User: Which surface of this bacterial toxin does the binder cover? I am starting from a 66-residue minibinder.

Target: MAHFRIKATARSDLKGIAKFTEKTWGREQRNKYLAEFDQAFQRLAENNALGKTCDHIRAGYRGFPVGSHLVFYKIGNRDQIEIIRVLHKRMDVSSRRLKE

Starting binder: SMDFQKLKKKLTKKQAEVVPEVMGMFLAEKDADLMEKEVRKEAKKKGLKISEELIKNAVEVYKSFL

The two are predicted to dock like this:
């Protein structure tokens, strides 16, 4: 059964996104956006090559767009994925921002 | 207290295209000084004037999300 792991860094990112989305656009939009992330994570677990490689930033990492954000993940043992960071797509991303 | 809804009421339509977007950009960075610097940079790029009081309010609201 395909599944994913969310690293502590990505959980912190999602918590901040959820809080910001709720305060900016309300509880219904927060729930909708979080569901989009969950659906994306499940799609990535089922087909881990969906995201674009971003070796120019950090080798072995891939990025996948969700709304205004990019989900950064890596493929680990037995083709399981680890969700590493969830960063705003306009953020100037560097390898330092992808540290675990 | 200053919250995002109060801040939003103080923003012009064009300022609202910049200030909340930059706040969202810097949530993961957790750095209010960098967020403020980017707000000023984007405002200058777009020819927008943002008062110092409004900047202070935006920083206060941003910090409440950290």
């Amino acid at each position: 059964m395909a599944h994913f792991r969310i690293k502590a860094t990505a959980r912190s990112d999602l918590k901040g996104i959820a809080k910001f989305t709720e305060k900016t656009w309300g509880r219904e939009q927060r729930n909708k956006y979080l569901a989009e992330f969950d659906q994306a994570f499940q799609r990535l677990a089922e087909n881990n090559a969906l995201g674009k490689t971003c070796d120019h930033i950090r080798a072995g990492y891939r990025g996948f767009p969700v709304g205004s954000h990019l989900v950064f993940y890596k493929i680990g043992n037995r083709d399981q994925i680890e969700i590493i960071r969830v960063l705003h797509k306009r953020m100037d991303v560097s390898s330092r921002r992808l540290k675990e | 207290s200053m919250d995002f809804q109060k801040l939003k009421k103080k923003l012009t339509k064009k300022q609202a295209e910049v200030v909340p977007e930059v706040m969202g950009m810097f949530l993961a960075e957790k750095d209010a000084d960098l967020m403020e610097k980017e707000v000023r940079k984007e405002a200058k790029k777009k020819g927008l004037k943002i008062s110092e009081e409004l900047i202070k309010n935006a920083v206060e609201v941003y910090k409440s999300f950290l």

Expert: The site spans a helical stretch of the target, including K19, F20, K23, T24 and W25, along with strand residues H69 and H88 and loop residues R90 and M91. Every structure and binding effect here is computed, not measured.

User: Binder L27, in helix 2, has no assignable contacts because the starting design lacks a reliable pose. Is L27E worse at binding?

Expert: Yes, it is predicted to be worse. It has no reliable pose either, so contacts cannot explain why. The start remains the current lead.

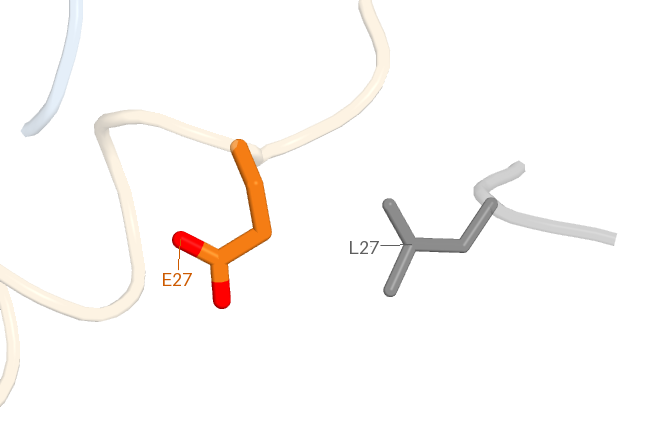
L27E, with the old binder laid onto the new pose, the old side chain gray and the new orange; target residues, elsewhere blue, are too distant to draw. Dashes in these pictures mark polar contacts in a single prediction; the description keeps to bonds found in a majority of the models.

User: P20 is also in that unplaced helix. Does P20A enhance binding?

Expert: Yes, predicted binding is enhanced, and this becomes the current lead. The binder now settles into place, with A20 grazing target F20 and W25. Removing proline probably steadies the helix.

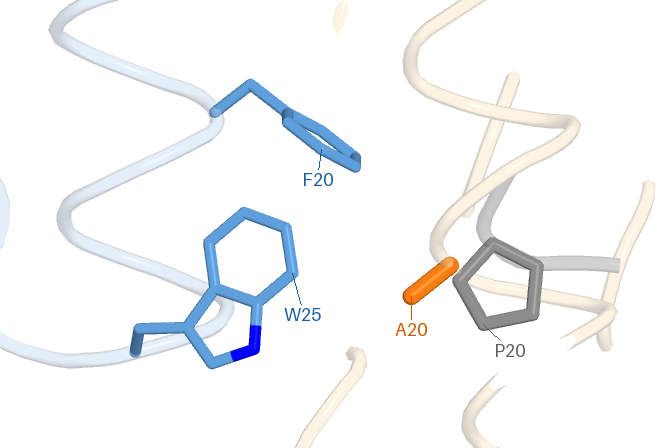
P20A with target F20 and W25.

User: Besides those A20 contacts, binder M23 rests on target F20, and E42 in helix 3 forms a salt bridge with target R90. Does A20F+M23F+E42Y make the binder stick better?

Expert: No, it makes predicted binding far worse, and the pose becomes uncertain. Three aromatic rings may crowd the interface, and a charge pair is removed, but these effects cannot be separated.

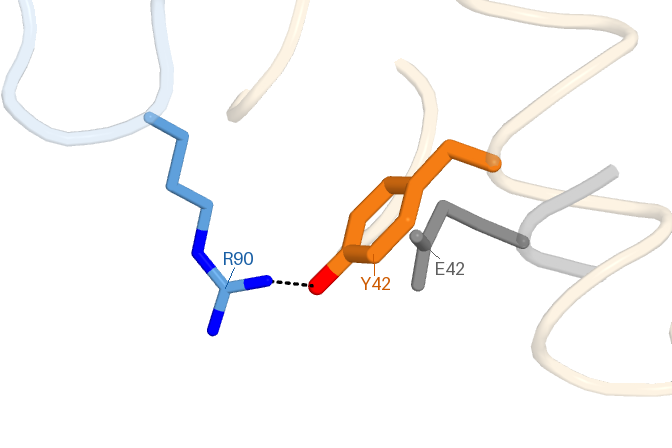
E42Y with target R90.

User: Is binding preserved with A20L, replacing the alanine that grazes target F20 and W25?

Expert: Yes, it is predicted to be essentially preserved, and the current lead keeps alanine. Leucine brushes target F20 and T24, while contacts elsewhere are both gained and lost. The extra bulk seems to add little.

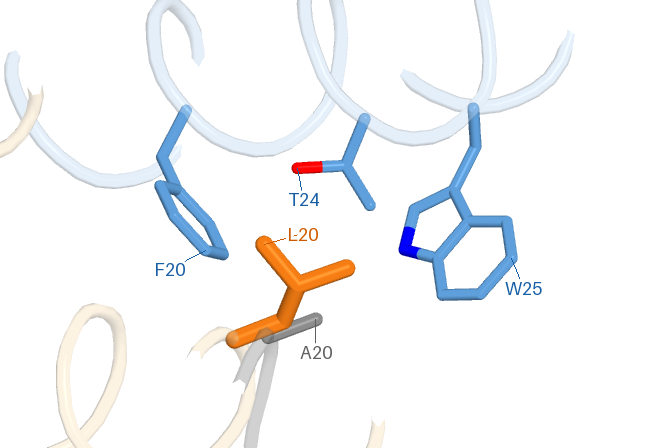
A20L with target F20, T24 and W25.

User: Binder G24, in helix 2, only just reaches target F20 and H88. Is G24M worse than the current lead?

Expert: No, it is predicted to bind better and is carried forward. Methionine nestles against target F20, W25, H69 and H88. Its flexible, nonpolar chain probably fills space that glycine leaves empty among these rings.

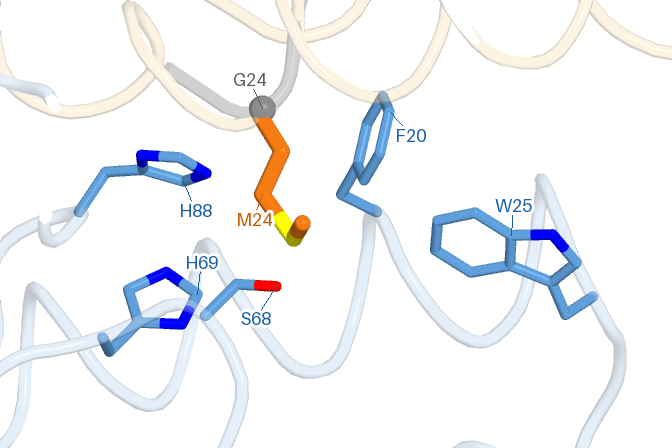
G24M with target F20, W25, H69 and H88.

User: Binder M25 lies against target H88 and R90. In helix 4, K56 has no steady contact, while F65 rests on target K19, F20 and K23. Does M25I+K56E+F65L enhance binding?

Expert: No, predicted binding is greatly diminished. I25 and L65 keep the same partners, and E56 has none. The new shapes may fit less snugly, but the contacts identify no culprit.

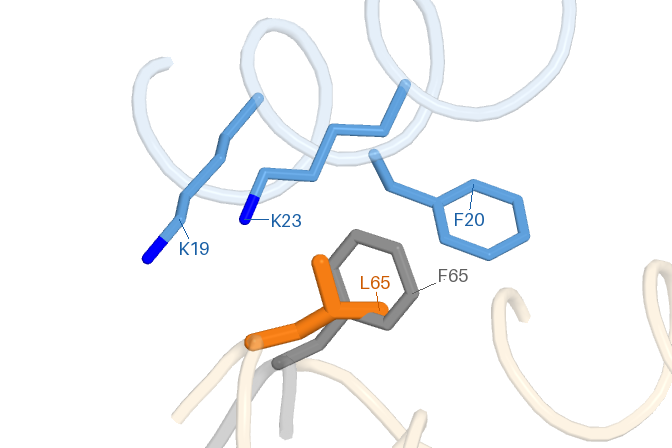
F65L with target K19, F20 and K23.

User: Binder E21 in helix 2 hydrogen-bonds to target H88, E38 in helix 3 pairs with target R90, and S64 in helix 4 brushes target K19. Does E21H+E38Q+S64W improve binding?

Expert: No, modelled binding is far worse, with no dependable pose. Losing two acids near a basic patch could be responsible, as could the bulky tryptophan.

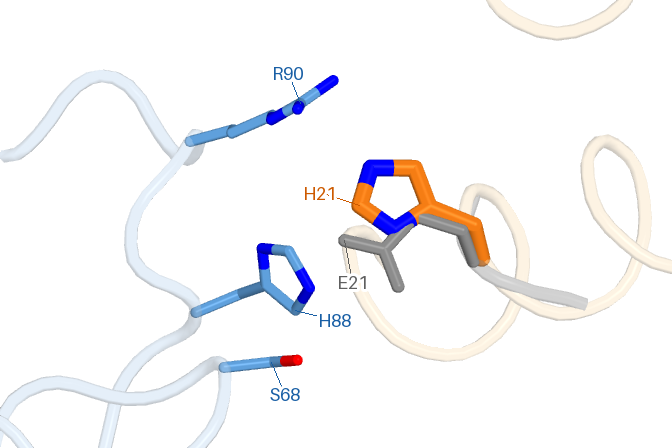
E21H with target S68, H88 and R90.

User: Binder F4 in helix 1 leans on target T24, M23 meets target F20, and N57 in helix 4 has no steady partner. Is binding preserved with F4T+M23Q+N57D?

Expert: Preserved and improved in the prediction, making this mutant the current lead. T4 touches target K23 and T24, Q23 still meets target F20, and D57 has no steady contact. Binder K8 replaces Q5 in hydrogen-bonding to the target T24 backbone. Helix 1 may sit better, though no single mutation can be credited.

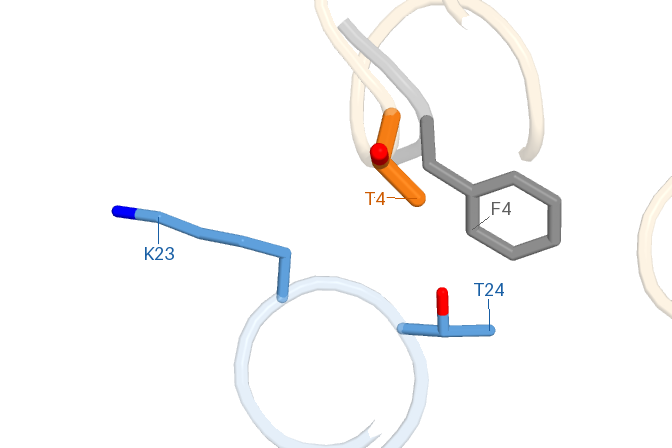
F4T with target K23 and T24.

User: Binder M24 sits among target F20, W25, H69 and H88. Is M24I worse at binding?

Expert: Yes, it is predicted to be far worse, and the binder cannot be placed reliably. Isoleucine is also nonpolar, but shorter and branched near the backbone, so shape probably matters here.

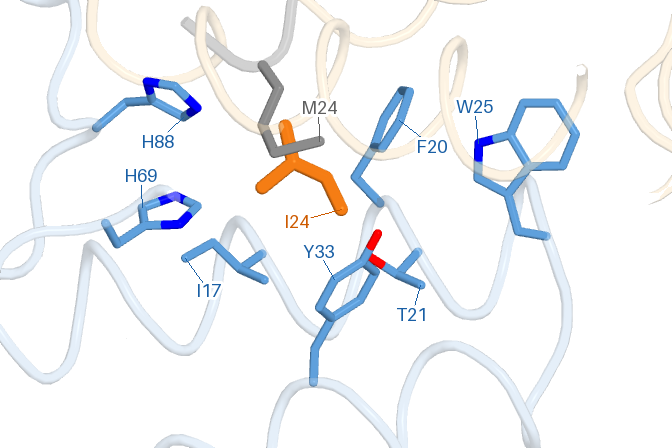
M24I with target residues including F20, W25, H69 and H88.

User: Does M24I+M25L enhance binding? It changes that same methionine and its neighbor, which contacts target H88 and R90.

Expert: No, computed binding is sharply diminished, again without a clear pose. M24I alone causes a large loss, and M25L does not rescue it.

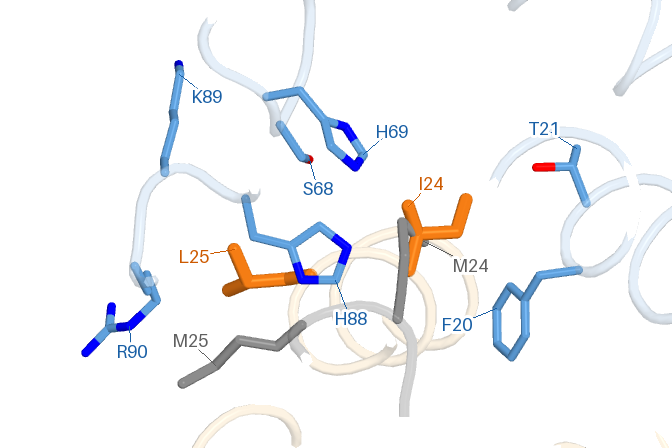
M24I+M25L with target residues including F20, H69, H88 and R90.

User: Binder Q23 touches target F20, beside M24 in its cluster of rings. Does reverting both with Q23M+M24G make the binder stick better?

Expert: No, it makes predicted binding far worse. M23 still meets target F20, but G24 only skims target F20 and H88. Binder T4 shifts its contacts, and E38 loses its salt bridge to target R90. Given the earlier G24M result, emptying the cluster is the likeliest cause.

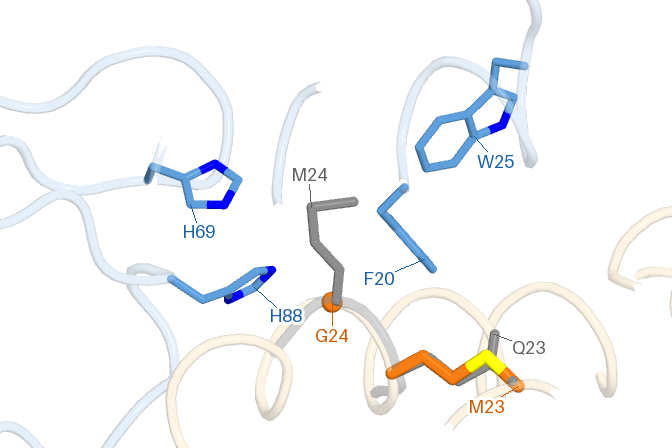
Q23M+M24G with target F20, W25, H69 and H88.

User: Binder S64 makes only glancing contact with target K19. Is binding preserved with S64N?

Expert: No, it is predicted to be greatly reduced. N64 has no steady target contact, though losing so light a touch hardly explains so large a drop.

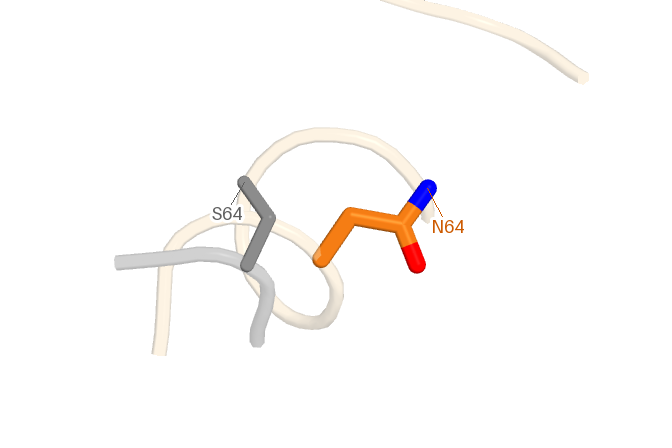
S64N, with no target residue close enough to draw.

User: Binder E21 now lies against target H88 and R90, forming a salt bridge with the arginine. Is E21Y worse than the current lead?

Expert: Yes, modelled binding is far worse, and the pose is uncertain. Tyrosine removes the negative charge and adds bulk, either of which could disrupt this spot.

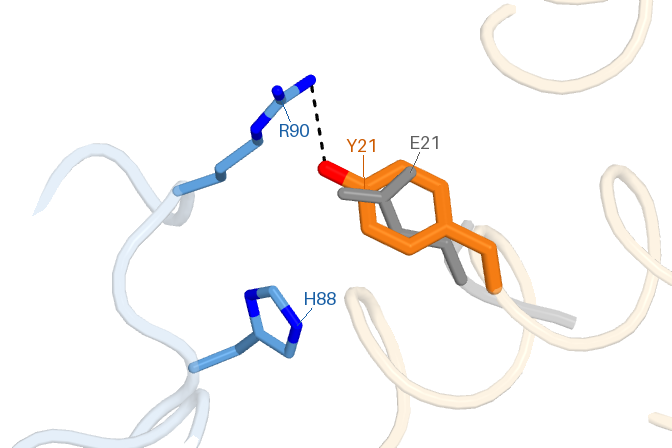
E21Y with target H88 and R90.

User: Does E21I+L27F enhance binding? It replaces that glutamate and binder L27, which rests on target F20.

Expert: No, predicted binding is strongly diminished, with no trustworthy pose. Losing the salt bridge may again matter, and the effect of L27F is not isolated.

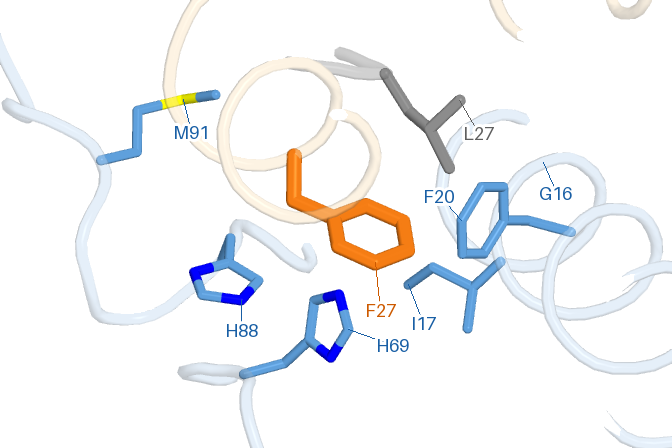
L27F, with the mutant laid onto the earlier design's pose, near target residues including G16, F20 and M91.

User: Binder M25 contacts target H88 and R90, and E42 forms a salt bridge with that arginine. Does M25Q+E42R make the binder stick better?

Expert: Yes, it improves predicted binding and becomes the current lead. Q25 keeps both partners, R42 lies against target R90, and binder A28 gains contact with target M91. Charge does not explain the gain, since two arginines are now close and binder E38 also loses its salt bridge. Glutamine may suit this polar patch, or packing may improve, but neither mutation is tested alone.

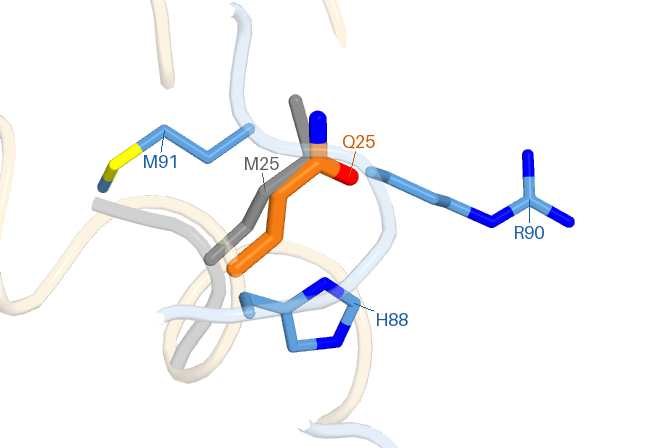
M25Q with target H88, R90 and M91.

User: Binder F65 covers target K19, F20 and K23. Is binding preserved with F65D?

Expert: No, computed binding is greatly reduced, and no clear pose remains. Although aspartate could pair with lysine, this patch probably favors a ring against target F20 and the lysines' hydrocarbon stems.

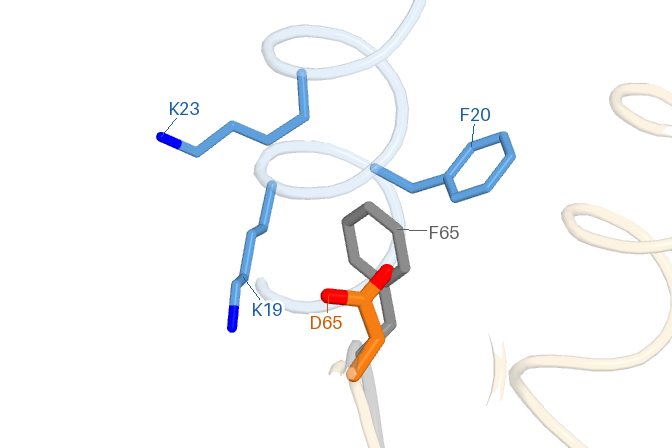
F65D, with the mutant laid onto the earlier design's pose, near target K19, F20 and K23.

User: Binder Q5 in helix 1 now hydrogen-bonds to the target K23 backbone, R42 leans on target R90, and K63 in helix 4 has no steady partner. Is Q5K+R42K+K63E worse at binding?

Expert: Yes, it is predicted to be far worse. K5 loses the hydrogen bond, K42 stays near the like charge of target R90 without packing against it, and E63 makes no steady contact. Either lost interaction could contribute.

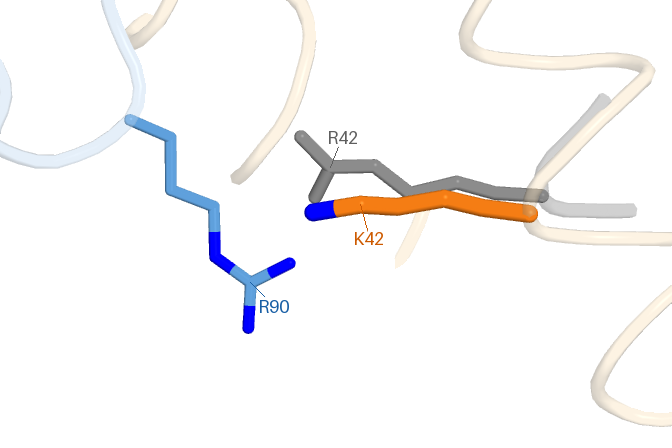
R42K with target R90.

User: Which design is best overall?

Expert: The one carrying F4T+P20A+M23Q+G24M+M25Q+E42R+N57D. It is predicted to bind far better than the start, with a confidently modelled interface.

Final binder: SMDTQKLKKKLTKKQAEVVAEVQMQFLAEKDADLMEKEVRKRAKKKGLKISEELIKDAVEVYKSFL

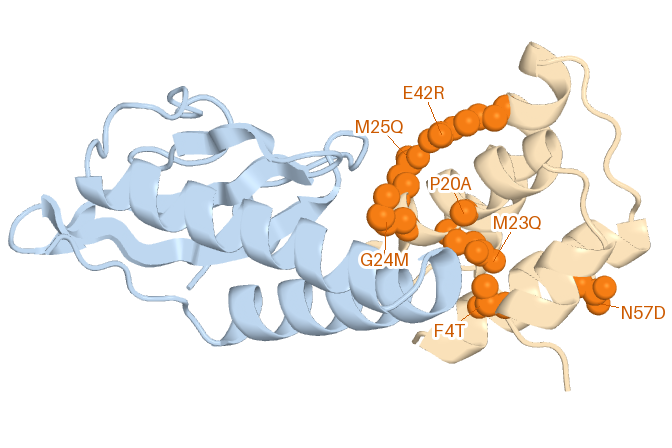
The final complex, with the target pale blue, the binder pale orange and side chains that differ from the start as orange spheres.

User: What does this target want from a binder?

Expert: The predictions favor nonpolar packing around target F20. Binder position 24 is central, with a long, unbranched methionine reaching target F20, W25, H69 and H88. Binder Q23, L27 and the aromatic F65 also surround target F20, while alanine or leucine serves at binder position 20.

Near target H88 and R90, they favor keeping binder E21, although it is not among the final contacts, and the combination of Q25 with R42. At the edges, binder T4 rests on target K23 and T24, and polar Q5 and K8 hydrogen-bond to their backbone. Binder A28 and E29 cover target M91, with the A28 backbone bonding to target R97.

In the binder, the predictions disfavor proline at 20, glycine or isoleucine at 24, tyrosine at 21, asparagine at 64, and the acids tried at 27 and 65. Every mutant that introduces an aromatic residue also fares far worse, though most carry other mutations too.